# Designing a minibinder for ApaG

The target is the bacterial Co2+/Mg2+ efflux protein ApaG.

Target sequence: MQAQIKVTALPKYEPLHEVQGAQHVFSYTIIIENLSKETVQLRRRHWFIADGDIDDREVEGEGVIGEQPILEPGESFEYQSWSPMISEYGSMKGYYTFTTMNNETFKVEIPQFLLMPDYLLN

Starting binder sequence: MTAEEIAEKLVERAESLDESSNPEPSEEEMELLREIAKEPPAAKLLFSLLKRRYKEAVEEGAPEEEIAFLRNAAKVLAVAIMENQNQ

This is the structural model for those sequences.
Amino acid sequence: MQAQIKVTALPKYEPLHEVQGAQHVFSYTIIIENLSKETVQLRRRHWFIADGDIDDREVEGEGVIGEQPILEPGESFEYQSWSPMISEYGSMKGYYTFTTMNNETFKVEIPQFLLMPDYLLN
Amino acid sequence: MTAEEIAEKLVERAESLDESSNPEPSEEEMELLREIAKEPPAAKLLFSLLKRRYKEAVEEGAPEEEIAFLRNAAKVLAVAIMENQNQ
Repeated sequence: MQAQIKVTALPKYEPLHEVQGAQHVFSYTIIIENLSKETVQLRRRHWFIADGDIDDREVEGEGVIGEQPILEPGESFEYQSWSPMISEYGSMKGYYTFTTMNNETFKVEIPQFLLMPDYLLN
Repeated sequence: MTAEEIAEKLVERAESLDESSNPEPSEEEMELLREIAKEPPAAKLLFSLLKRRYKEAVEEGAPEEEIAFLRNAAKVLAVAIMENQNQ
């Protein structure tokens, strides 16, 4: 089951001016593709976040952005979110928990991606 | 309380700590952070204020307990913000 659900993570560094009360933030776009022949529903998310060298934290909750999408075979779901970071860099990884229409649960890995500012990409 | 008022309260608490202090936010302080996390613009502002003060404290060589408290408060808020991303 896990090999039939494809998760793509596209991080983006969004520098903001302090005058506007904002901080350097990282957004990310997640694309979830159901490549299987079964209908599944995303139920929960679980993140492991490394905030530079100073902090490791976990975030877990129901759904994503207030949704628990149902994906029929061949369907995709895309969403954008953001991660507050104390450090100038970090990483995220984790898993989603899905259910099938037969009430079986399974986890799908979110492969690690880096939260890296544009000035470090050169 | 506003983001600015919460930030001032937490910074004053951080500055009051010494080597014998526990640099973790109190339960009351954690509740303030969790409540403001339900309001995205205010939560973002508070996080930026805590992060700025944390960086200043590190650059100024403030006591370790002050630095740790600011980091721990920012951590609690960061988790609360991400947990409340249910829009």

All structures and binding changes here are computational predictions, not experimental observations.

## 1. Lys44Leu

Binder Lys44, in helix 3, rests against target Trp82. With leucine in its place, predicted affinity rises, and this mutant becomes the incumbent, the design on which further mutations are made. Leu44 keeps the tryptophan contact and adds target Val19, though binder Lys75 stops packing against target Asp55. A medium-sized nonpolar side chain probably suits this hydrophobic patch better than a charged one.

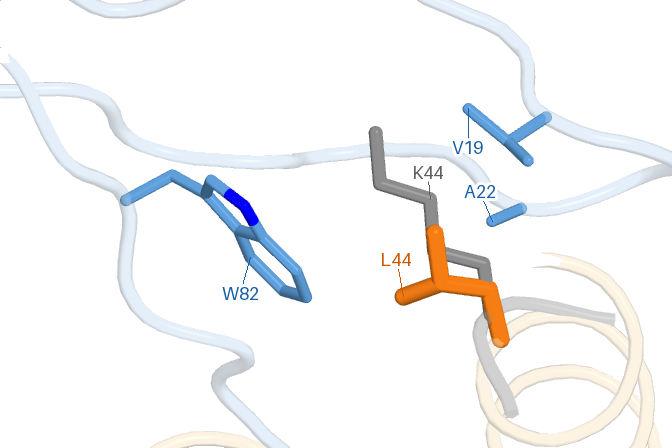
Lys44Leu, with the old side chain in gray, the new one in orange, and target Val19, Ala22 and Trp82 in blue. Only one of the repeated predictions is pictured each time, with dashes for its possible hydrogen bonds; the description keeps to bonds found in a majority of the models.

## 2. Leu44Phe

The new leucine, touching target Val19 and Trp82, now becomes phenylalanine. Predicted affinity falls sharply, so Leu44 stays. The model cannot place this mutant reliably on the target. Both residues are hydrophobic, which suggests that the rigid ring has an unsuitable size or shape.

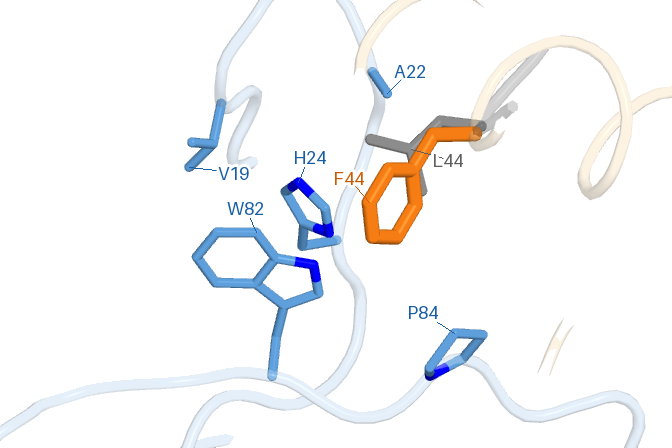
Leu44Phe near target Val19, Trp82 and Pro84.

## 3. Lys75Arg + Asn86Gly

Binder Lys75, in helix 4, contacts target Ile54, while Asn86, in the binder's tail, lies against target Ile65. By the model, the double mutant is more likely to bind, and it becomes the incumbent.

Arg75 packs against target Asp55 and hydrogen-bonds to the backbone of Asp55 and Asp56. Gly86 makes a backbone-to-backbone hydrogen bond with target Ile65. Nearby, binder Gln87 gains hydrogen bonds to target Arg45 and Ser81, while binder Gln85 trades its bonds to target Ser81 and Trp82 for packing against the tryptophan. Arginine's extra hydrogen-bond donors and glycine's backbone freedom may both help, but their effects cannot be separated.

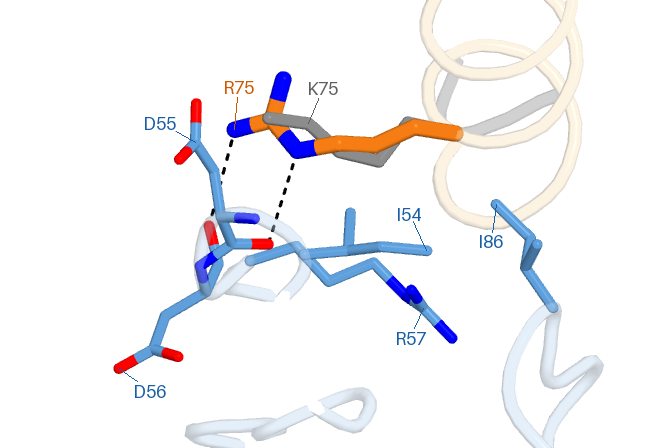
Lys75Arg beside target Ile54, Asp55, Asp56 and Arg57.

## 4. Pro40Leu + Lys55His

In binder helix 3, Pro40 has no consistent target contact, and Lys55 only grazes target Ile86 and Glu88. Predicted affinity is higher with the pair, and both mutations join the incumbent.

Leu40 reaches target Trp82, and His55 lies against target Ile86 and hydrogen-bonds to its backbone. Binder Arg75 exchanges its bond to target Asp56 for a salt bridge with Asp55. Binder Tyr54 also picks up target Ile54, and the backbone of binder Gln87 bonds to target Trp47. Better coverage of hydrophobic surface is a plausible cause, though neither mutation is tested alone.

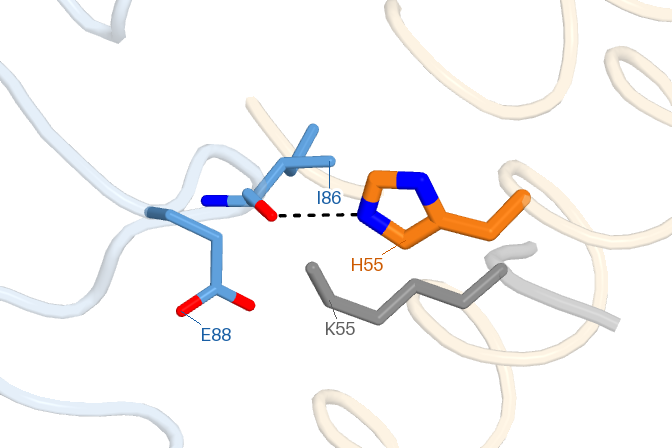
Lys55His next to target Ile86 and Glu88.

## 5. Ala78Leu

Binder Ala78, in helix 4, sits against target Arg57 and Pro84. Predicted affinity falls with leucine, and the incumbent stands. Leu78 touches the same partners, but binder Met82 loses target Ser83 and Pro84, and binder Gln85 loses target Trp82. Although binder Leu44 gains target Ala22 and Trp82, the added bulk seems to unseat the end of helix 4.

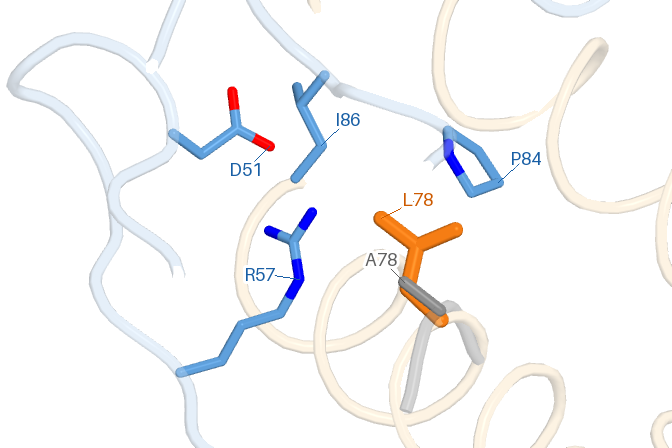
Ala78Leu with target Asp51, Arg57, Pro84 and Ile86.

## 6. Phe47Leu

From binder helix 3, Phe47 spans target His24, Pro84, Met85 and Ile86. The model rates the leucine mutant much less likely to bind, so phenylalanine remains. No dependable bound structure emerges. Presumably leucine cannot cover the surface that the broad aromatic ring does.

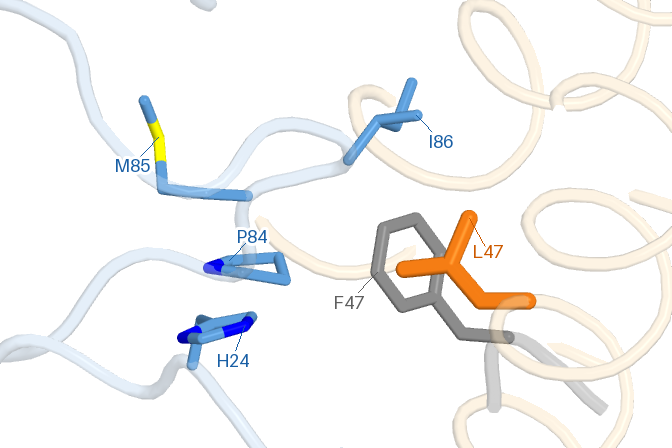
Phe47Leu among target His24, Pro84, Met85 and Ile86.

## 7. Arg75His + Ala78Arg

Binder Arg75 forms a salt bridge with target Asp55 and touches Arg57, while binder Ala78 meets target Arg57 and Pro84. Predicted affinity is far lower when both change, and neither mutation is kept. The mutant's placement is uncertain. A shorter, mostly neutral histidine would probably forfeit the salt bridge, and Arg78 would bring bulk and positive charge close to target Arg57. Either could be responsible.

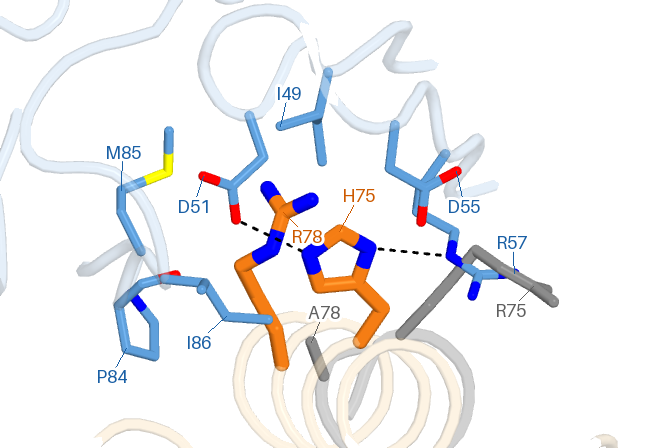
Arg75His + Ala78Arg near target Asp55, Arg57 and Pro84.

## 8. Leu44Phe

This mutation returns in a changed setting: binder Leu44 now contacts target Gln20, with binder Leu40 against target Trp82. Predicted affinity again falls steeply, leaving the incumbent in place. This time the ring settles against target Ala22 and Pro84, while binder Gln87 loses its hold on target Trp47 and Trp82. Accommodating the ring may shift the binder enough to disturb its tail.

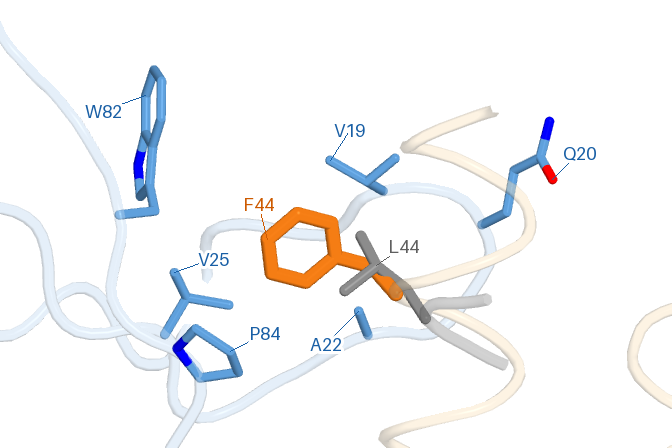
Leu44Phe with target Gln20, Ala22, Trp82 and Pro84.

## 9. Pro41Asp + Lys51Phe

In binder helix 3, Pro41 just brushes target Gln20. Binder Lys51 lies against target His24 and Ile86 and hydrogen-bonds to the backbone of Met85. This mutant is far less likely to bind, by the model, and is set aside. Its contacts cannot be assigned with confidence. Phenylalanine's side chain cannot donate the hydrogen bond, but the new charge at position 41 may also contribute.

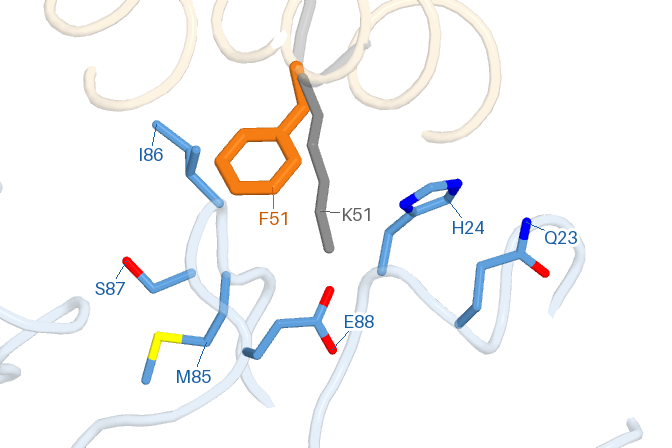
Lys51Phe laid onto the incumbent's pose, near target His24, Met85 and Ile86.

## 10. Lys51Leu

Binder Lys51, the partner of target His24, Met85 and Ile86, now changes alone. Predicted affinity is much lower, and lysine is retained. The model finds no convincing complex. Since leucine offers nonpolar packing but no amino group, lysine's charged, hydrogen-bonding tip or its long reach probably matters.

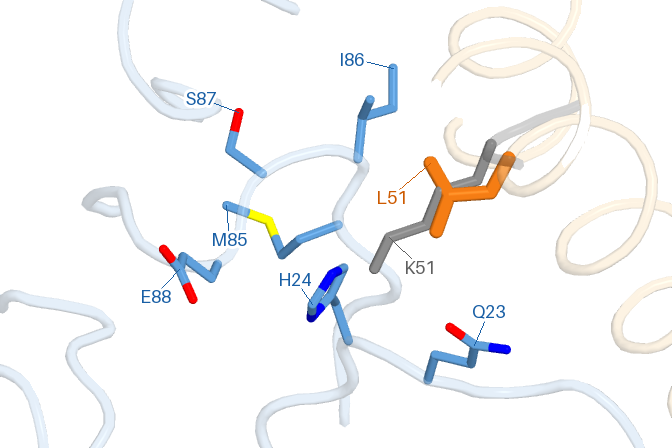
Lys51Leu beside target His24, Met85, Ile86 and Glu88.

## 11. Lys51Phe + Gln87Tyr

Binder Lys51, bonded to target Met85, is replaced along with the binder's last residue. Gln87 hydrogen-bonds through its backbone to target Arg45 and Trp47, and both packs and bonds with target Ser81 and Trp82. A large fall in predicted affinity leaves the incumbent unchanged. There is no reliable structure to inspect. The result fits a need for Lys51, so it says little about tyrosine itself.

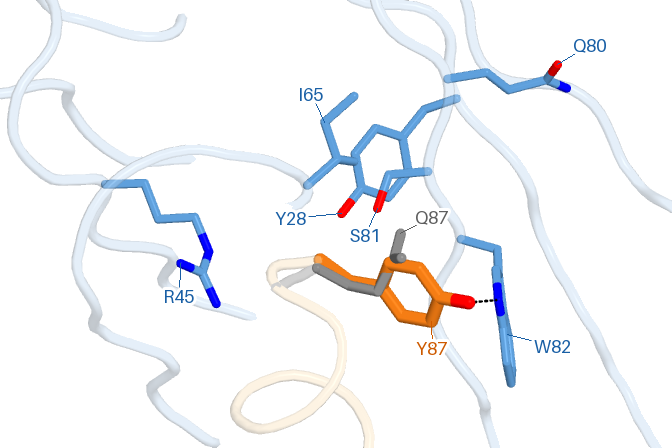
Gln87Tyr near target Arg45, Ile65, Ser81 and Trp82.

## 12. Met82Arg

Binder Met82, in helix 4, nestles among target Ile49, Val59, Ser83 and Pro84, and its backbone hydrogen-bonds to target Arg45. With arginine, the model finds binding much less likely, and methionine stays. The binding geometry is unresolved, but burying a charge in this largely nonpolar pocket is probably costly.

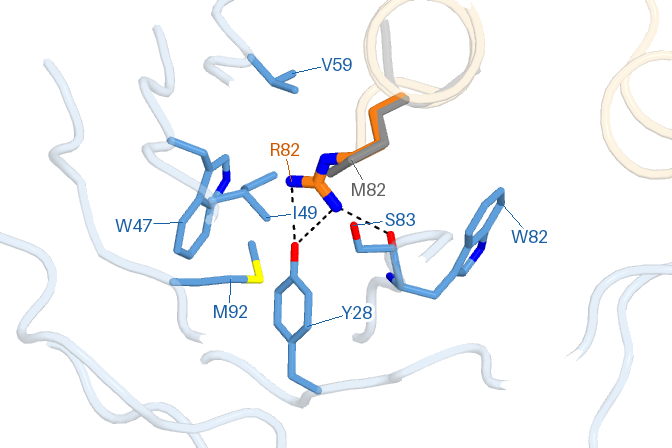
Met82Arg among target Trp47, Ile49, Val59 and Ser83.

## 13. Ser48His + Met82Val

Binder Ser48, in helix 3, touches target His24, while binder Met82 occupies the pocket by target Ile49 and Val59. Predicted affinity falls a long way, and the pair is discarded. No trustworthy pose results. Short, branched valine may underfill the pocket, and histidine may crowd position 48, but the blame cannot be divided.

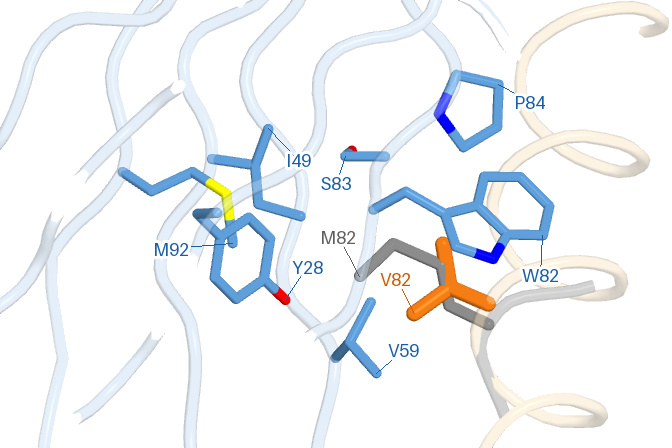
Met82Val with target Ile49, Val59, Ser83 and Pro84.

## 14. Glu83Arg

Binder Glu83, in helix 4, makes only glancing contact with target Arg45, Val59 and Glu60. After the charge reversal, predicted affinity is far lower, so glutamate remains. Arg83 is equally peripheral. Binder Gln87 loses its bond to target Trp47 and its packing against Trp82, while binder Leu44 and Ser48 gain target Trp82 and Gly21, respectively. These shifts do not clearly explain so large an effect, though repulsion from target Arg45 is one possibility.

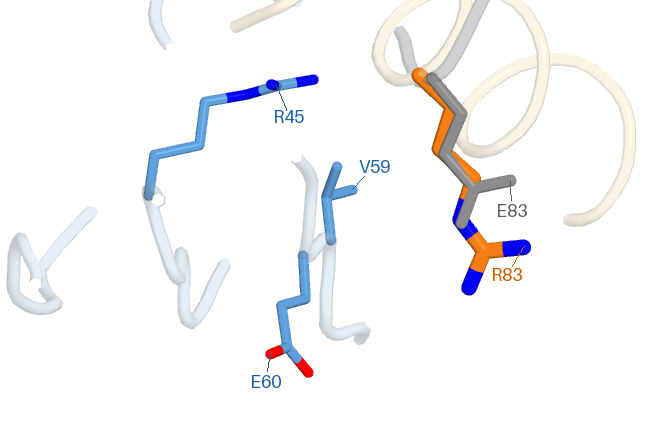
Glu83Arg beside target Arg45, Val59 and Glu60.

## 15. Tyr54Phe + Arg71Gln

Binder Tyr54, in helix 3, contacts target Ile54 and Ile86. Binder Arg71, in helix 4, lies along target Ile54 and Asp55 and hydrogen-bonds to that isoleucine's backbone. The model makes this mutant less likely to bind, and the incumbent holds. Phe54 keeps both partners, and Gln71 keeps its interactions with target Ile54 but no longer reaches Asp55. Removing a positive charge near that aspartate may be the cost, though the missing tyrosine hydroxyl could also matter.

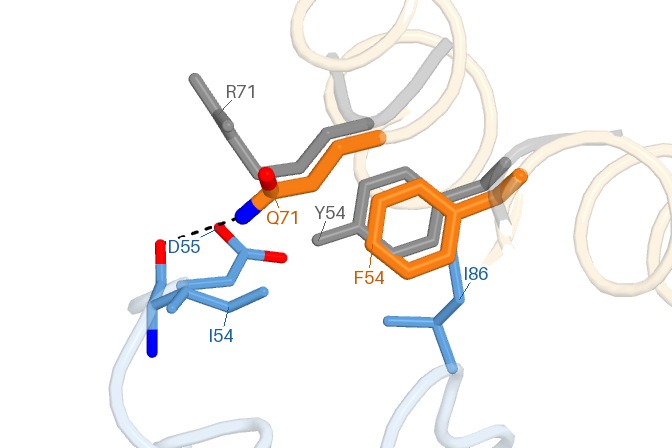
Tyr54Phe + Arg71Gln near target Ile54, Asp55 and Ile86.

## 16. Ser48Val

Binder Ser48, resting against target His24, changes on its own. Predicted affinity is lower with valine, so serine is kept. Val48 contacts target Ala22 instead of His24. A small polar residue may simply fit this spot better than a bulkier one.

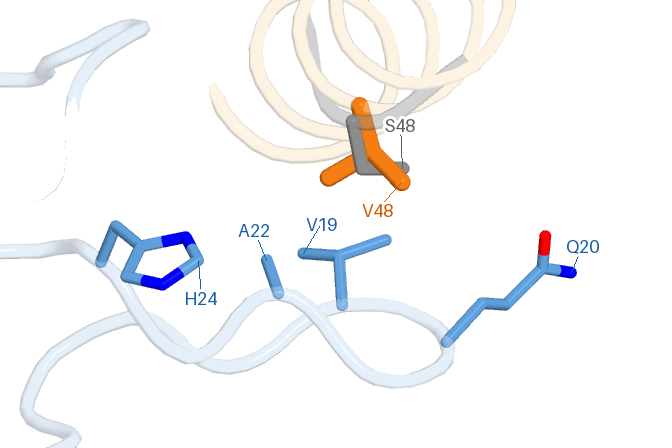
Ser48Val with target Val19, Gln20, Ala22 and His24.

## 17. Met82Leu + Gln85Ile

In binder helix 4, Met82 contacts target Ile49, Val59, Ser83 and Pro84, and Gln85 leans on target Trp82. Predicted affinity falls greatly, and neither mutation is adopted. Leu82 keeps the backbone bond to target Arg45 but loses Ile49 and Ser83. Ile85 still touches target Trp82, while binder Gln87 stops packing there. Leucine probably lacks methionine's flexible reach, although isoleucine may share the responsibility.

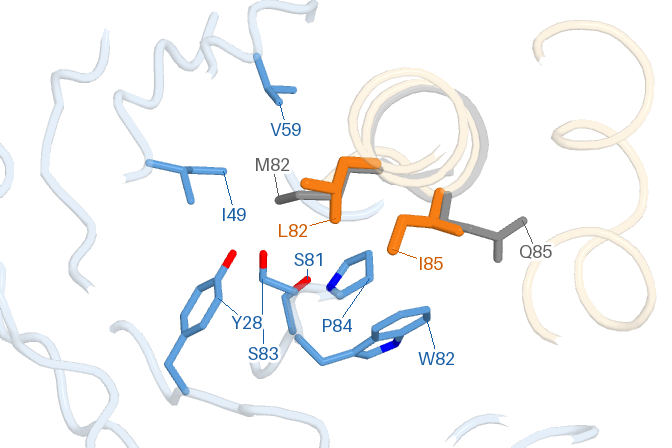
Met82Leu + Gln85Ile among target Ile49, Val59, Trp82, Ser83 and Pro84.

## What the predictions favor for ApaG

The best design is mutant 4, which carries Pro40Leu + Lys44Leu + Lys55His + Lys75Arg + Asn86Gly. Its predicted affinity is far higher than the starting binder's, and its interface is modelled with confidence.

Final binder sequence: MTAEEIAEKLVERAESLDESSNPEPSEEEMELLREIAKELPAALLLFSLLKRRYHEAVEEGAPEEEIAFLRNAARVLAVAIMENQGQ

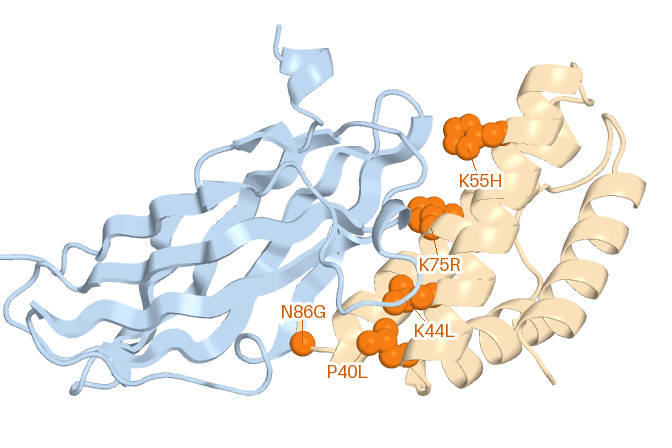
The final complex, with the target in pale blue, the binder in pale orange, and side chains that differ from the start as orange spheres.

The predictions favor a hydrophobic center, with binder helices 3 and 4 covering the target from Trp82 to Ile86. On the binder, that means a broad aromatic ring at 47, leucines at 40 and 44, a small alanine at 78, and a long, flexible methionine at 82 reaching toward target Ile49 and Val59.

Around that center, they favor binder Lys51 and His55 hydrogen-bonding to the backbone of target Met85 and Ile86, and binder Arg71 and Arg75 near target Asp55. In the binder's tail, Gly86 and Gln87 supply further hydrogen bonds. The evidence for binder positions 40, 55, 71, 75, 86 and 87 comes only from paired mutations, so those preferences are less certain.

The model disfavors extra bulk at binder positions 44, 48 and 78, losing the ring at 47, nonpolar replacements at 51, charged or branched residues at 82, and charge reversal at 83.